Engineer: The target is peptide-methionine (R)-S-oxide reductase: MKQKINRSEEEWKKLLTPEQYAILREKKTEIPFTGELLRNDRPGVYSCGACGQEIFSSKNKFDSSSGWPSFYEVISNDRVELVIDDSYFMKRIEIQCSNCGSHLGHVFDDGPQSTGKRYCINSASLGFTEGSEKEKEKKNDK

The starting design is an 84-residue minibinder: MSKEKLLKLIEELVKYIAQFDPEGADKVAEALVKEVIENPDELTLEDLFKMVVRQFKKEGYSINMEEMADWALQRIEEKYKASQ

Predicted structure:
């Protein structure tokens, strides 16, 4: 049985910026090519911006030239929920965080041959924690 | 507005988005929303959504055509709701 955070929308509004709330909770799509993480090439882990669950590894990020961060694989399939989305008379598969239900983006079958998948994710729906660079920061080791 | 002009505006919307010009896209979206509001018997919001999706598919711009369409349609919907 999956654990899920049980938090009211009023609490989410206090925890999230207005932009994060609009995207993560109201399912809005961020303006293409504006996301802070779009061109991030640092090694590390991308987490759900609402609850902090780890979703994607930088090792699986690729440049799709699409205007949004793209990944060809999740860290584990249990980190996301796949939901049919037929809004706007388009049929797509929505990606939600499995822990808190927040909207992350959509997945498509036009990705790289390694998985065939392209997870098209709003930059503003993600947090990022550097991996190996975090171990080296501010330690002044020789 | 005429059907020919309407289709031209929708083509312009799609091109502005494909060229990464959100200000141009917003201006065209405002014009399209005005037409829906002023002429609801001739053009519904649902009709407009379908026409925009069809235009994105027709142009075949990128592997992310659906997400670009989604962004455009969300902007149209937001402007429509704000005018009500």
């Amino acid at each position: 049985m999956k654990q899920k955070i049980n938090r009211s929308e009023e609490e989410w509004k206090k925890l999230l910026t207005p932009e994060q709330y609009a995207i993560l909770r109201e399912k809005k799509t961020e303006i293409p090519f504006t996301g802070e993480l779009l061109r991030n090439d640092r090694p590390g882990v991308y987490s759900c911006g609402a609850c902090g669950q780890e979703i994607f590894s930088s090792k699986n990020k690729f440049d799709s030239s699409s205007g949004w961060p793209s990944f060809y694989e999740v860290i584990s399939n249990d980190r996301v929920e796949l939901v049919i989305d037929d809004s706007y008379f388009m049929k797509r598969i929505e990606i939600q965080c499995s822990n808190c239900g927040s909207h992350l983006g959509h997945v498509f079958d036009d990705g790289p041959q390694s998985t065939g998948k392209r997870y098209c994710i709003n930059s503003a729906s993600l947090g990022f924690t550097e991996g190996s660079e975090k171990e080296k920061e501010k330690k002044n080791d020789k | 507005m005429s059907k020919e002009k309407l289709l031209k505006l929708i083509e312009e919307l799609v091109k502005y988005i494909a060229q990464f010009d959100p200000e141009g896209a917003d201006k065209v979206a405002e014009a399209l929303v005005k037409e829906v509001i002023e002429n609801p018997d001739e053009l519904t919001l649902e009709d407009l959504f379908k026409m925009v999706v069809r235009q994105f598919k027709k142009e075949g711009y990128s592997i992310n055509m659906e997400e670009m369409a989604d962004w455009a349609l969300q902007r149209i919907e937001e402007k429509y709701k704000a005018s009500q």

How does it sit?

Analyst: All structures and binding changes here are computed predictions, not laboratory measurements. The binder lays helix 4 across the target, with Glu67 and Asp70 forming salt bridges to target Arg92, and Gln74 hydrogen-bonding to target Lys27 and Thr29. Helix 3 rests against the target's Tyr88, Phe89 and Met90 loop.

Engineer: In which direction do E46I, K50E and E67R push binding?

Analyst: Downward, in the prediction, so the start remains the current lead. No reliable pose emerges. Binder Glu46 and Lys50 normally touch target Phe89, but I suspect E67R most, since it puts a positive charge where glutamate pairs with target Arg92.

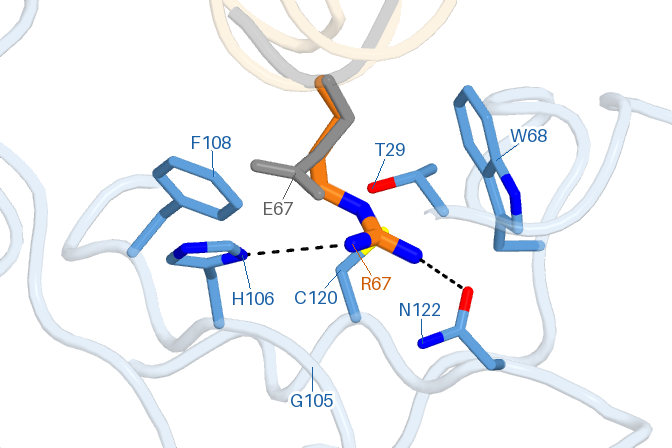
E67R near target Trp68, His106 and Phe108, with the old side chain gray, the new one orange and target residues blue. Throughout, dashed lines are the polar contacts of just the one model drawn; the text goes by what most predictions agree on, which may be fewer bonds.

Engineer: Do F20L, V53N and Q74V tighten or loosen the modelled complex?

Analyst: They loosen it greatly, leaving its arrangement uncertain. Valine cannot make binder Gln74's side-chain hydrogen bonds, and asparagine puts a polar group where binder Val53 meets target Met90. Either could matter, as could disturbing binder Phe20's contact with target Phe33.

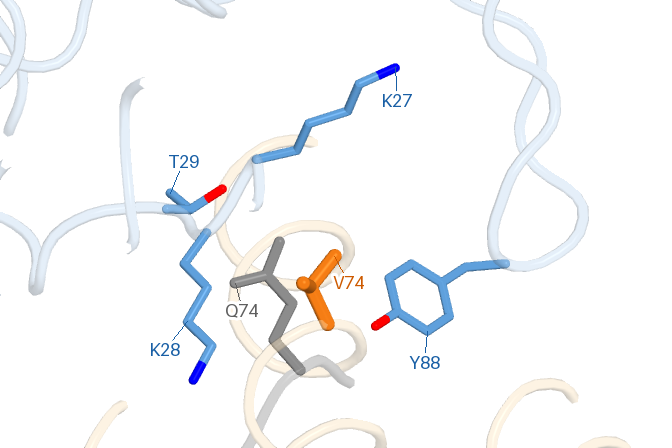
Q74V laid onto the earlier pose, beside target Lys27, Lys28, Thr29 and Tyr88.

Engineer: Verdict on I63Q with N64Q?

Analyst: Predicted beneficial, and this becomes the current lead. Binder Gln63 keeps the backbone bond to target Arg118, meets target Phe108 and adds a hydrogen bond to target Asp109's backbone. Binder Gln64 trades bonds with target Ser66 and Arg118 for target Ser64 and Asp110. Long amides may suit these polar loops, though neither mutation is isolated.

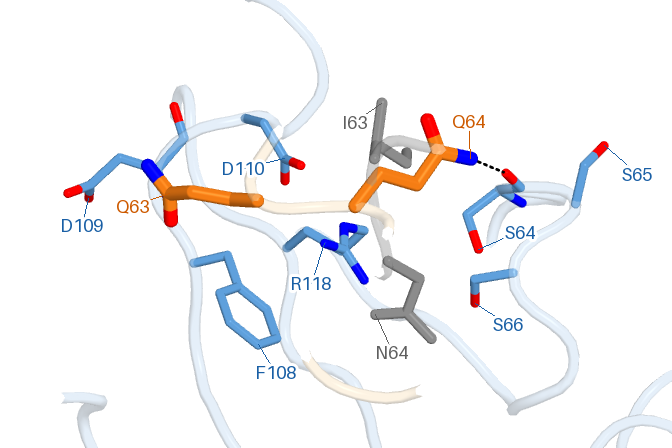
N64Q and I63Q among target Ser64, Phe108, Asp109, Asp110 and Arg118.

Engineer: Do V53I, W71F and Q74L weaken binding?

Analyst: Yes, predicted binding falls sharply, with no dependable pose. Phenylalanine offers less surface than binder Trp71 spreads over target Thr29, Ile31, Pro32 and Trp68, while leucine removes binder Gln74's amide. Both seem likelier causes than changing binder Val53, which only grazes the target in the current lead.

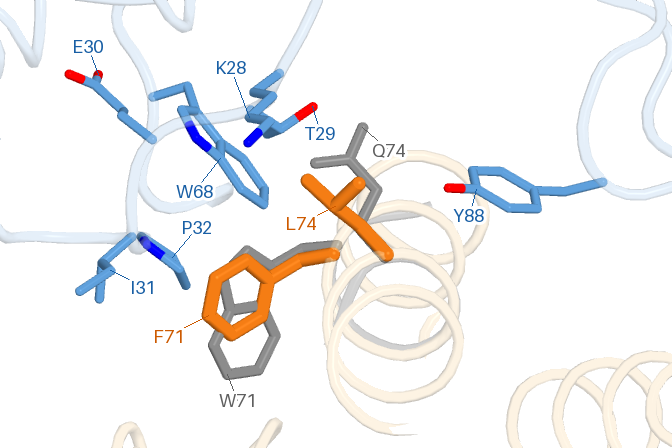
Q74L and W71F beside target Lys28, Thr29, Ile31, Pro32 and Trp68.

Engineer: What verdict would you give F20G, Q64N and E67H?

Analyst: Very unfavourable; expected binding drops steeply. Binder His67 still touches target Trp68 but loses the salt bridge to target Arg92 and the hydrogen bond to target His106, plausibly the main cost. Binder Asn64 also lacks glutamine's hydrogen bonds, and Gly20 hardly reaches target Phe33.

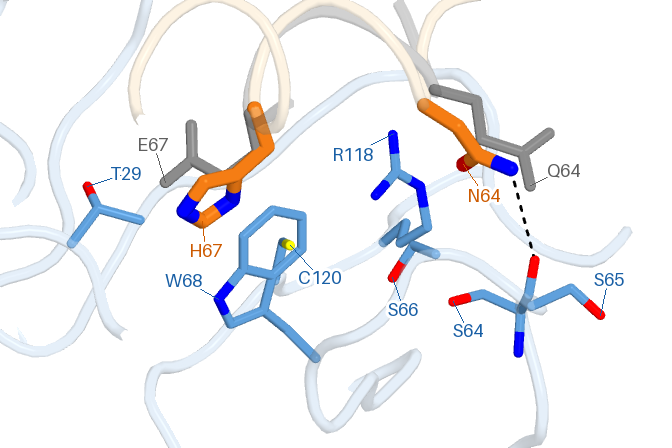
E67H and Q64N with target Thr29, Ser66, Trp68 and Cys120.

Engineer: Which way do E38A, M65H and D70H move binding?

Analyst: Upward, as modelled, and all three join the current lead. Binder His70 replaces the salt bridge to target Arg92 with a hydrogen bond, keeps its bond to target Thr29 and lies against target Tyr88. Binder positions 38 and 65 make no lasting target contact, but could contribute indirectly.

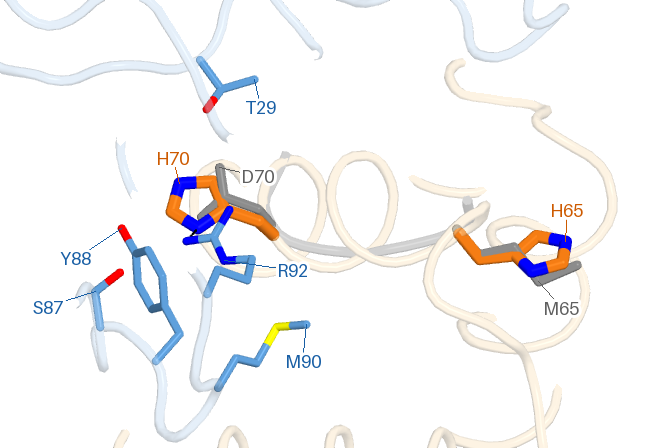
D70H and M65H, with target Thr29, Tyr88 and Arg92.

Engineer: Is the computed complex tighter or looser with A31K, R54K and M68F?

Analyst: Neither; it is about the same, so the current lead stays. Binder Phe68 covers target Pro32 and Trp68 as methionine does, suggesting that either hydrophobic side chain fits. The other two positions have no steady target partner.

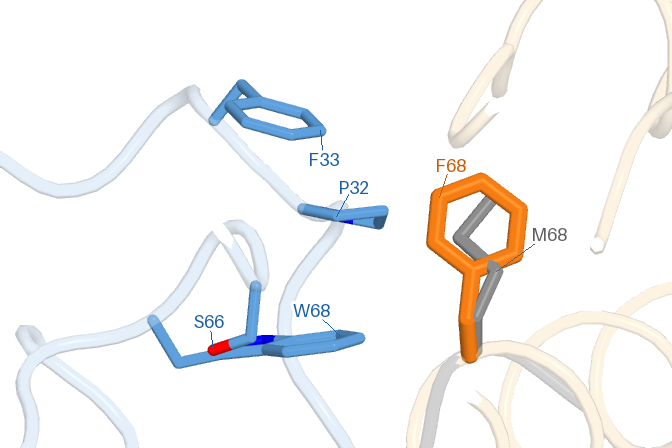
M68F beside target Pro32 and Trp68.

Engineer: Your verdict on Q63E, Q64N and H70Y?

Analyst: Detrimental, by prediction. Binder Glu63 brings a negative charge near target Asp110, probably causing repulsion, and loses the backbone bond to target Arg118. The bulkier binder Tyr70 meets target Met90, giving up histidine's hydrogen bonds to target Thr29 and Arg92.

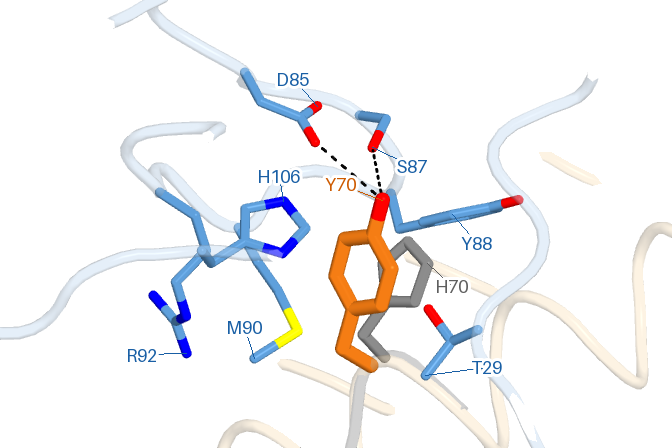
H70Y among target Thr29, Tyr88, Met90 and Arg92.

Engineer: Does P22D with Q74L weaken binding?

Analyst: Yes, severely in the model, which cannot place the binder with confidence. Aspartate puts a charge where binder Pro22 touches the nonpolar target Pro32 and Phe33. Leucine cannot reproduce binder Gln74's side-chain bond to the backbone of target Thr29. Both are plausible costs.

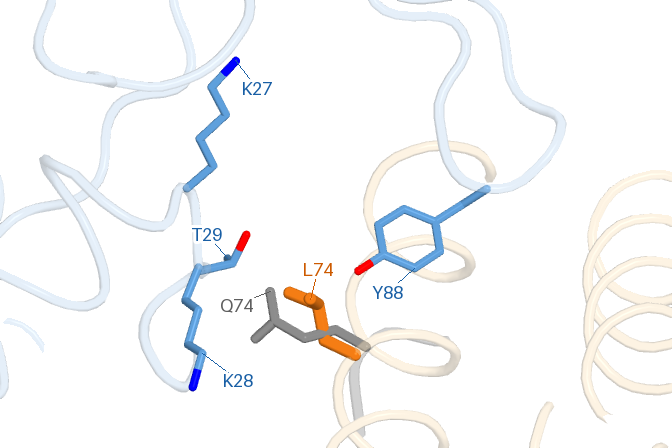
Q74L near target Lys28, Thr29 and Tyr88.

Engineer: How would you judge E67L, M68V and L73V?

Analyst: Strongly unfavourable; predicted binding goes far down. Binder Leu67 keeps glutamate's packing but not its polar links to target Arg92 and His106, suggesting that filling the space is insufficient. Binder Val68 loses target Pro32, while Val73 still reaches target Tyr88.

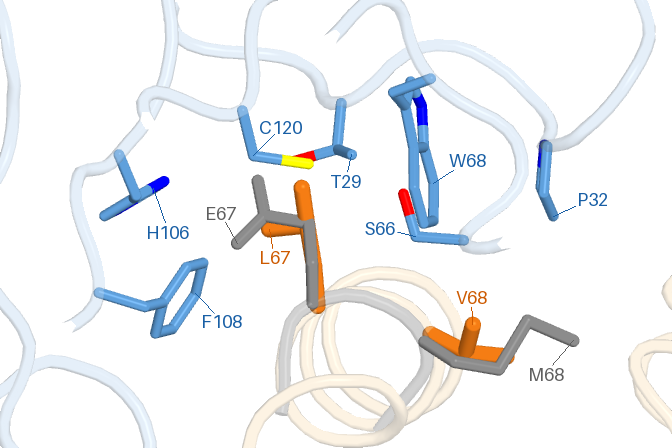
E67L and M68V with target Pro32, Trp68, His106 and Cys120.

Engineer: In which direction do V14L, D41E and A69L push binding?

Analyst: Upward in the prediction, making this the current lead. Binder Leu69 offers target Met90 more hydrophobic surface than alanine, and binder Val53 gains target Phe89, although binder Glu78 loses its salt bridge to target Lys28. Better packing may explain the gain, but the other two mutations, without steady target contacts, could share the credit.

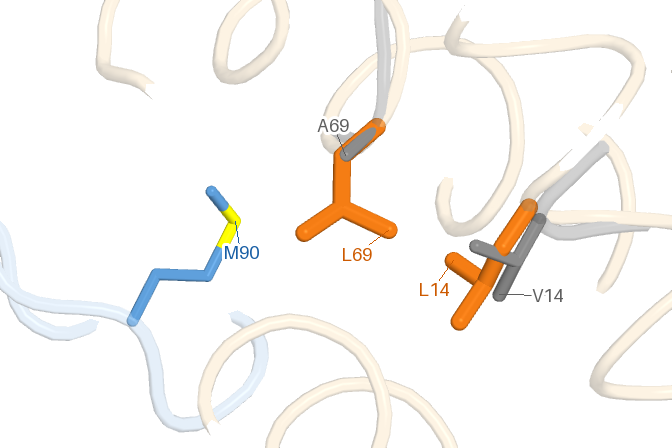
A69L and V14L, shown with target Met90.

Engineer: Do E46L and M68Y tighten or loosen the modelled complex?

Analyst: They loosen it greatly. Binder Leu46 retains target Phe89, and binder Tyr68 adds target Phe33 to methionine's partners, while binder Pro22 loses that ring. Tyrosine's hydroxyl might fit poorly, but the contacts do not explain so large a drop.

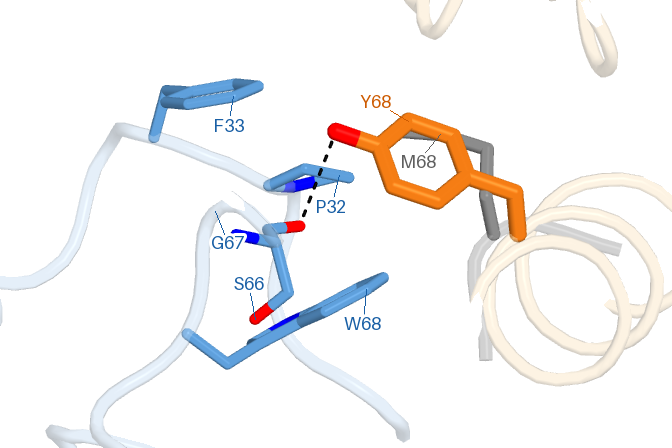
M68Y beside target Pro32, Phe33 and Trp68.

Engineer: Verdict on E67I, H70T and L73W?

Analyst: Predicted to be highly detrimental. Binder Ile67 lacks the polar links to target Arg92 and His106, again pointing to the carboxylate's value. Binder Thr70 still bonds to target Arg92 but loses target Thr29, while binder Trp73 stays against target Tyr88.

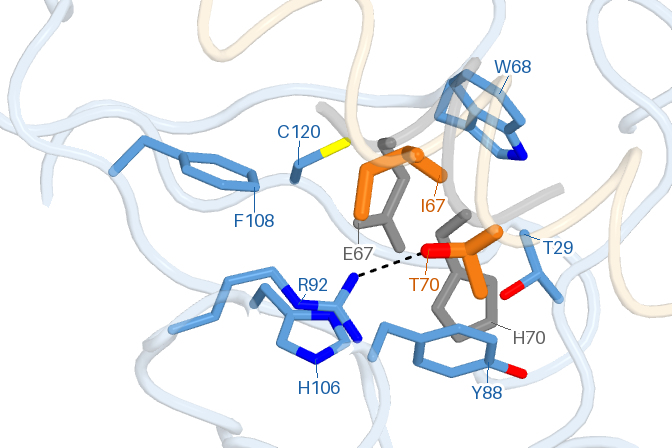
E67I and H70T among target Thr29, Trp68, Arg92 and His106.

Engineer: Do Q64V and L69F weaken binding?

Analyst: Yes, computed binding falls. Binder Val64 keeps the backbone bond to target Asp110, and binder Phe69 stays on target Met90. Elsewhere, binder Val53 loses target Phe89 and binder Glu67 loses its packing with target His106. The fit may shift, but the cause is unclear.

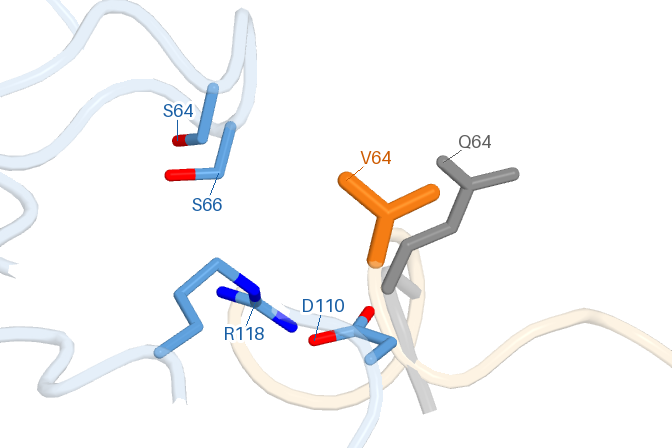
Q64V near target Ser64, Ser66, Asp110 and Arg118.

Engineer: What verdict would you give F20G with E66M?

Analyst: Neutral; predicted binding is about flat, and neither is kept. Binder Met66 retains target Met90 and Phe108 and adds target Arg92. Binder Gly20 nearly abandons target Phe33, so that contact seems dispensable, unless methionine compensates.

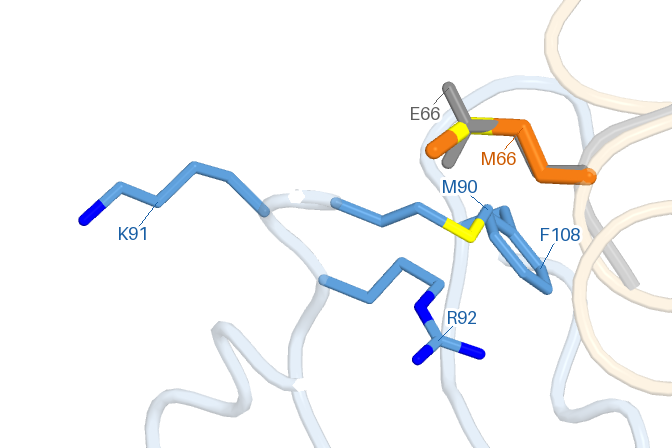
E66M beside target Met90, Arg92 and Phe108.

Engineer: Where do Q63I, M68F and Q74Y take binding?

Analyst: Far downward, as modelled. Binder Ile63 loses hydrogen bonds to target Asp109 and Arg118, and binder Tyr74 loses the one to target Thr29. Binder Phe68 slips off target Trp68, but since an earlier step tolerates it, the missing bonds seem likelier causes.

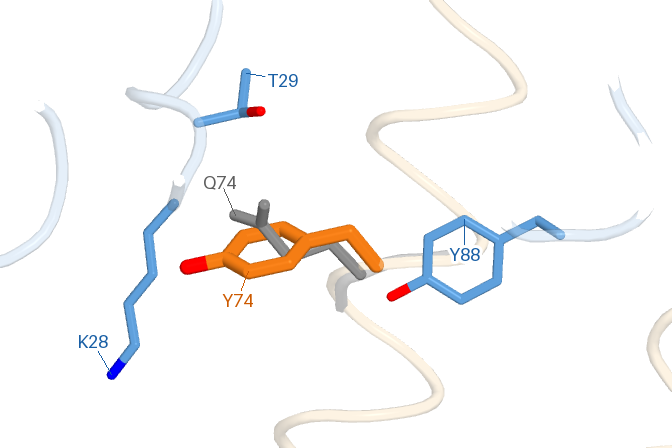
Q74Y with target Lys28, Thr29 and Tyr88.

Engineer: Do F20Y, E46K and H70D tighten or loosen the complex?

Analyst: Neither; predicted binding is roughly unchanged, and the current lead stands. Binder Tyr20 and Lys46 keep their predecessors' contacts. Binder Asp70 gives up target Tyr88 but restores the salt bridge to target Arg92, which cautions against crediting histidine alone for the earlier gain.

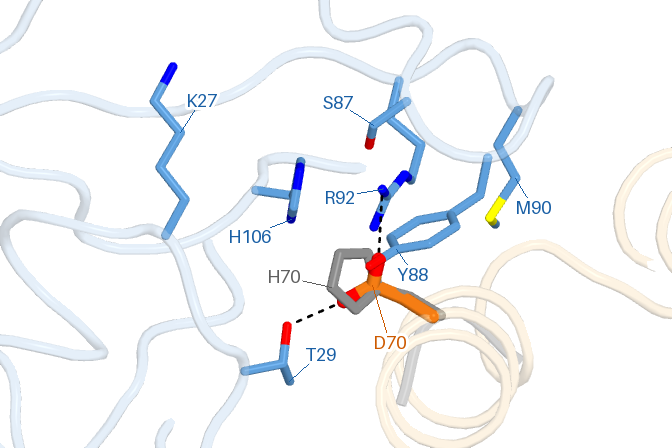
H70D among target Thr29, Tyr88 and Arg92.

Engineer: Do F20I, M68R and Q74L weaken binding?

Analyst: Yes, the predicted loss is large, with no trustworthy pose. Arginine brings charge to where binder Met68 meets target Pro32 and Trp68, and leucine again removes binder Gln74's amide. Either may hurt, and replacing binder Phe20 beside target Phe33 cannot be judged separately.

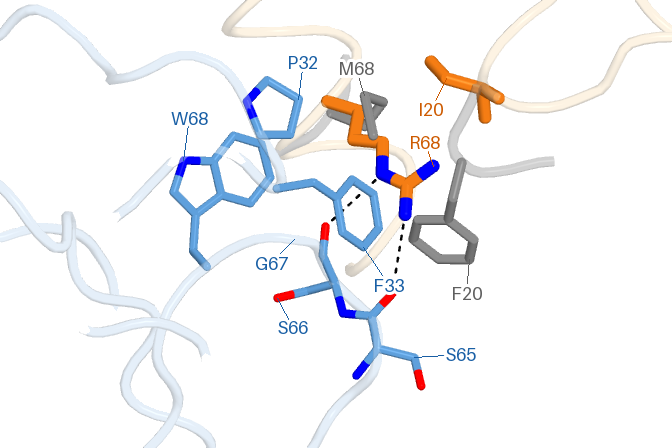
M68R and F20I near target Pro32, Phe33, Ser66 and Trp68.

Engineer: Which design comes out best overall?

Analyst: The one carrying V14L, E38A, D41E, I63Q, N64Q, M65H, A69L and D70H, with a confidently modelled interface and far better predicted binding than the start: MSKEKLLKLIEELLKYIAQFDPEGADKVAEALVKEVIANPEELTLEDLFKMVVRQFKKEGYSQQHEEMLHWALQRIEEKYKASQ

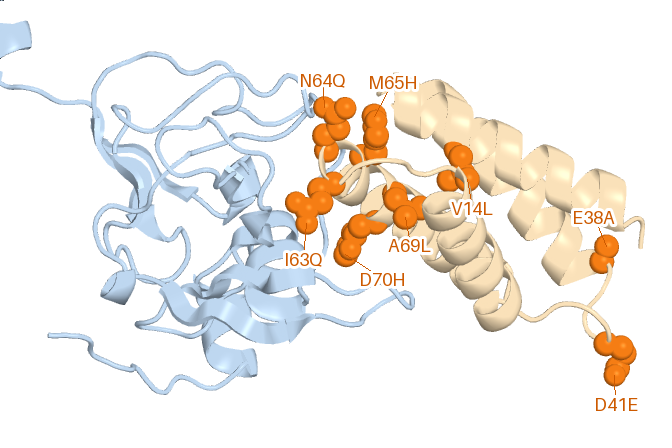
The final complex, with the target pale blue, the binder pale orange and side chains that differ from the start as orange spheres.

Engineer: What does this target want from a binder?

Analyst: The predictions favour a helix with polar anchors surrounded by hydrophobic packing. Binder Glu67 supplies a carboxylate for target Arg92 and His106, and binder Gln74 an amide for the backbone of target Thr29. Every step replacing either fares worse, though always alongside other mutations. Glutamines at binder positions 63 and 64 appear to suit the target's Asp109 and Asp110 loop, while binder position 70 accepts histidine or aspartate, both linking target Thr29 and Arg92.

For packing, the favoured design sets binder Met68 and Trp71 against target Pro32 and Trp68, and binder Phe49, Val53, Leu69 and Leu73 along target Tyr88 to Met90. Binder positions 20, 46 and 66 look more permissive. The predictions argue against hydrophobic replacements for the polar anchors, an acid beside target Asp110, and charges facing the target's Pro32, Phe33 and Trp68 patch.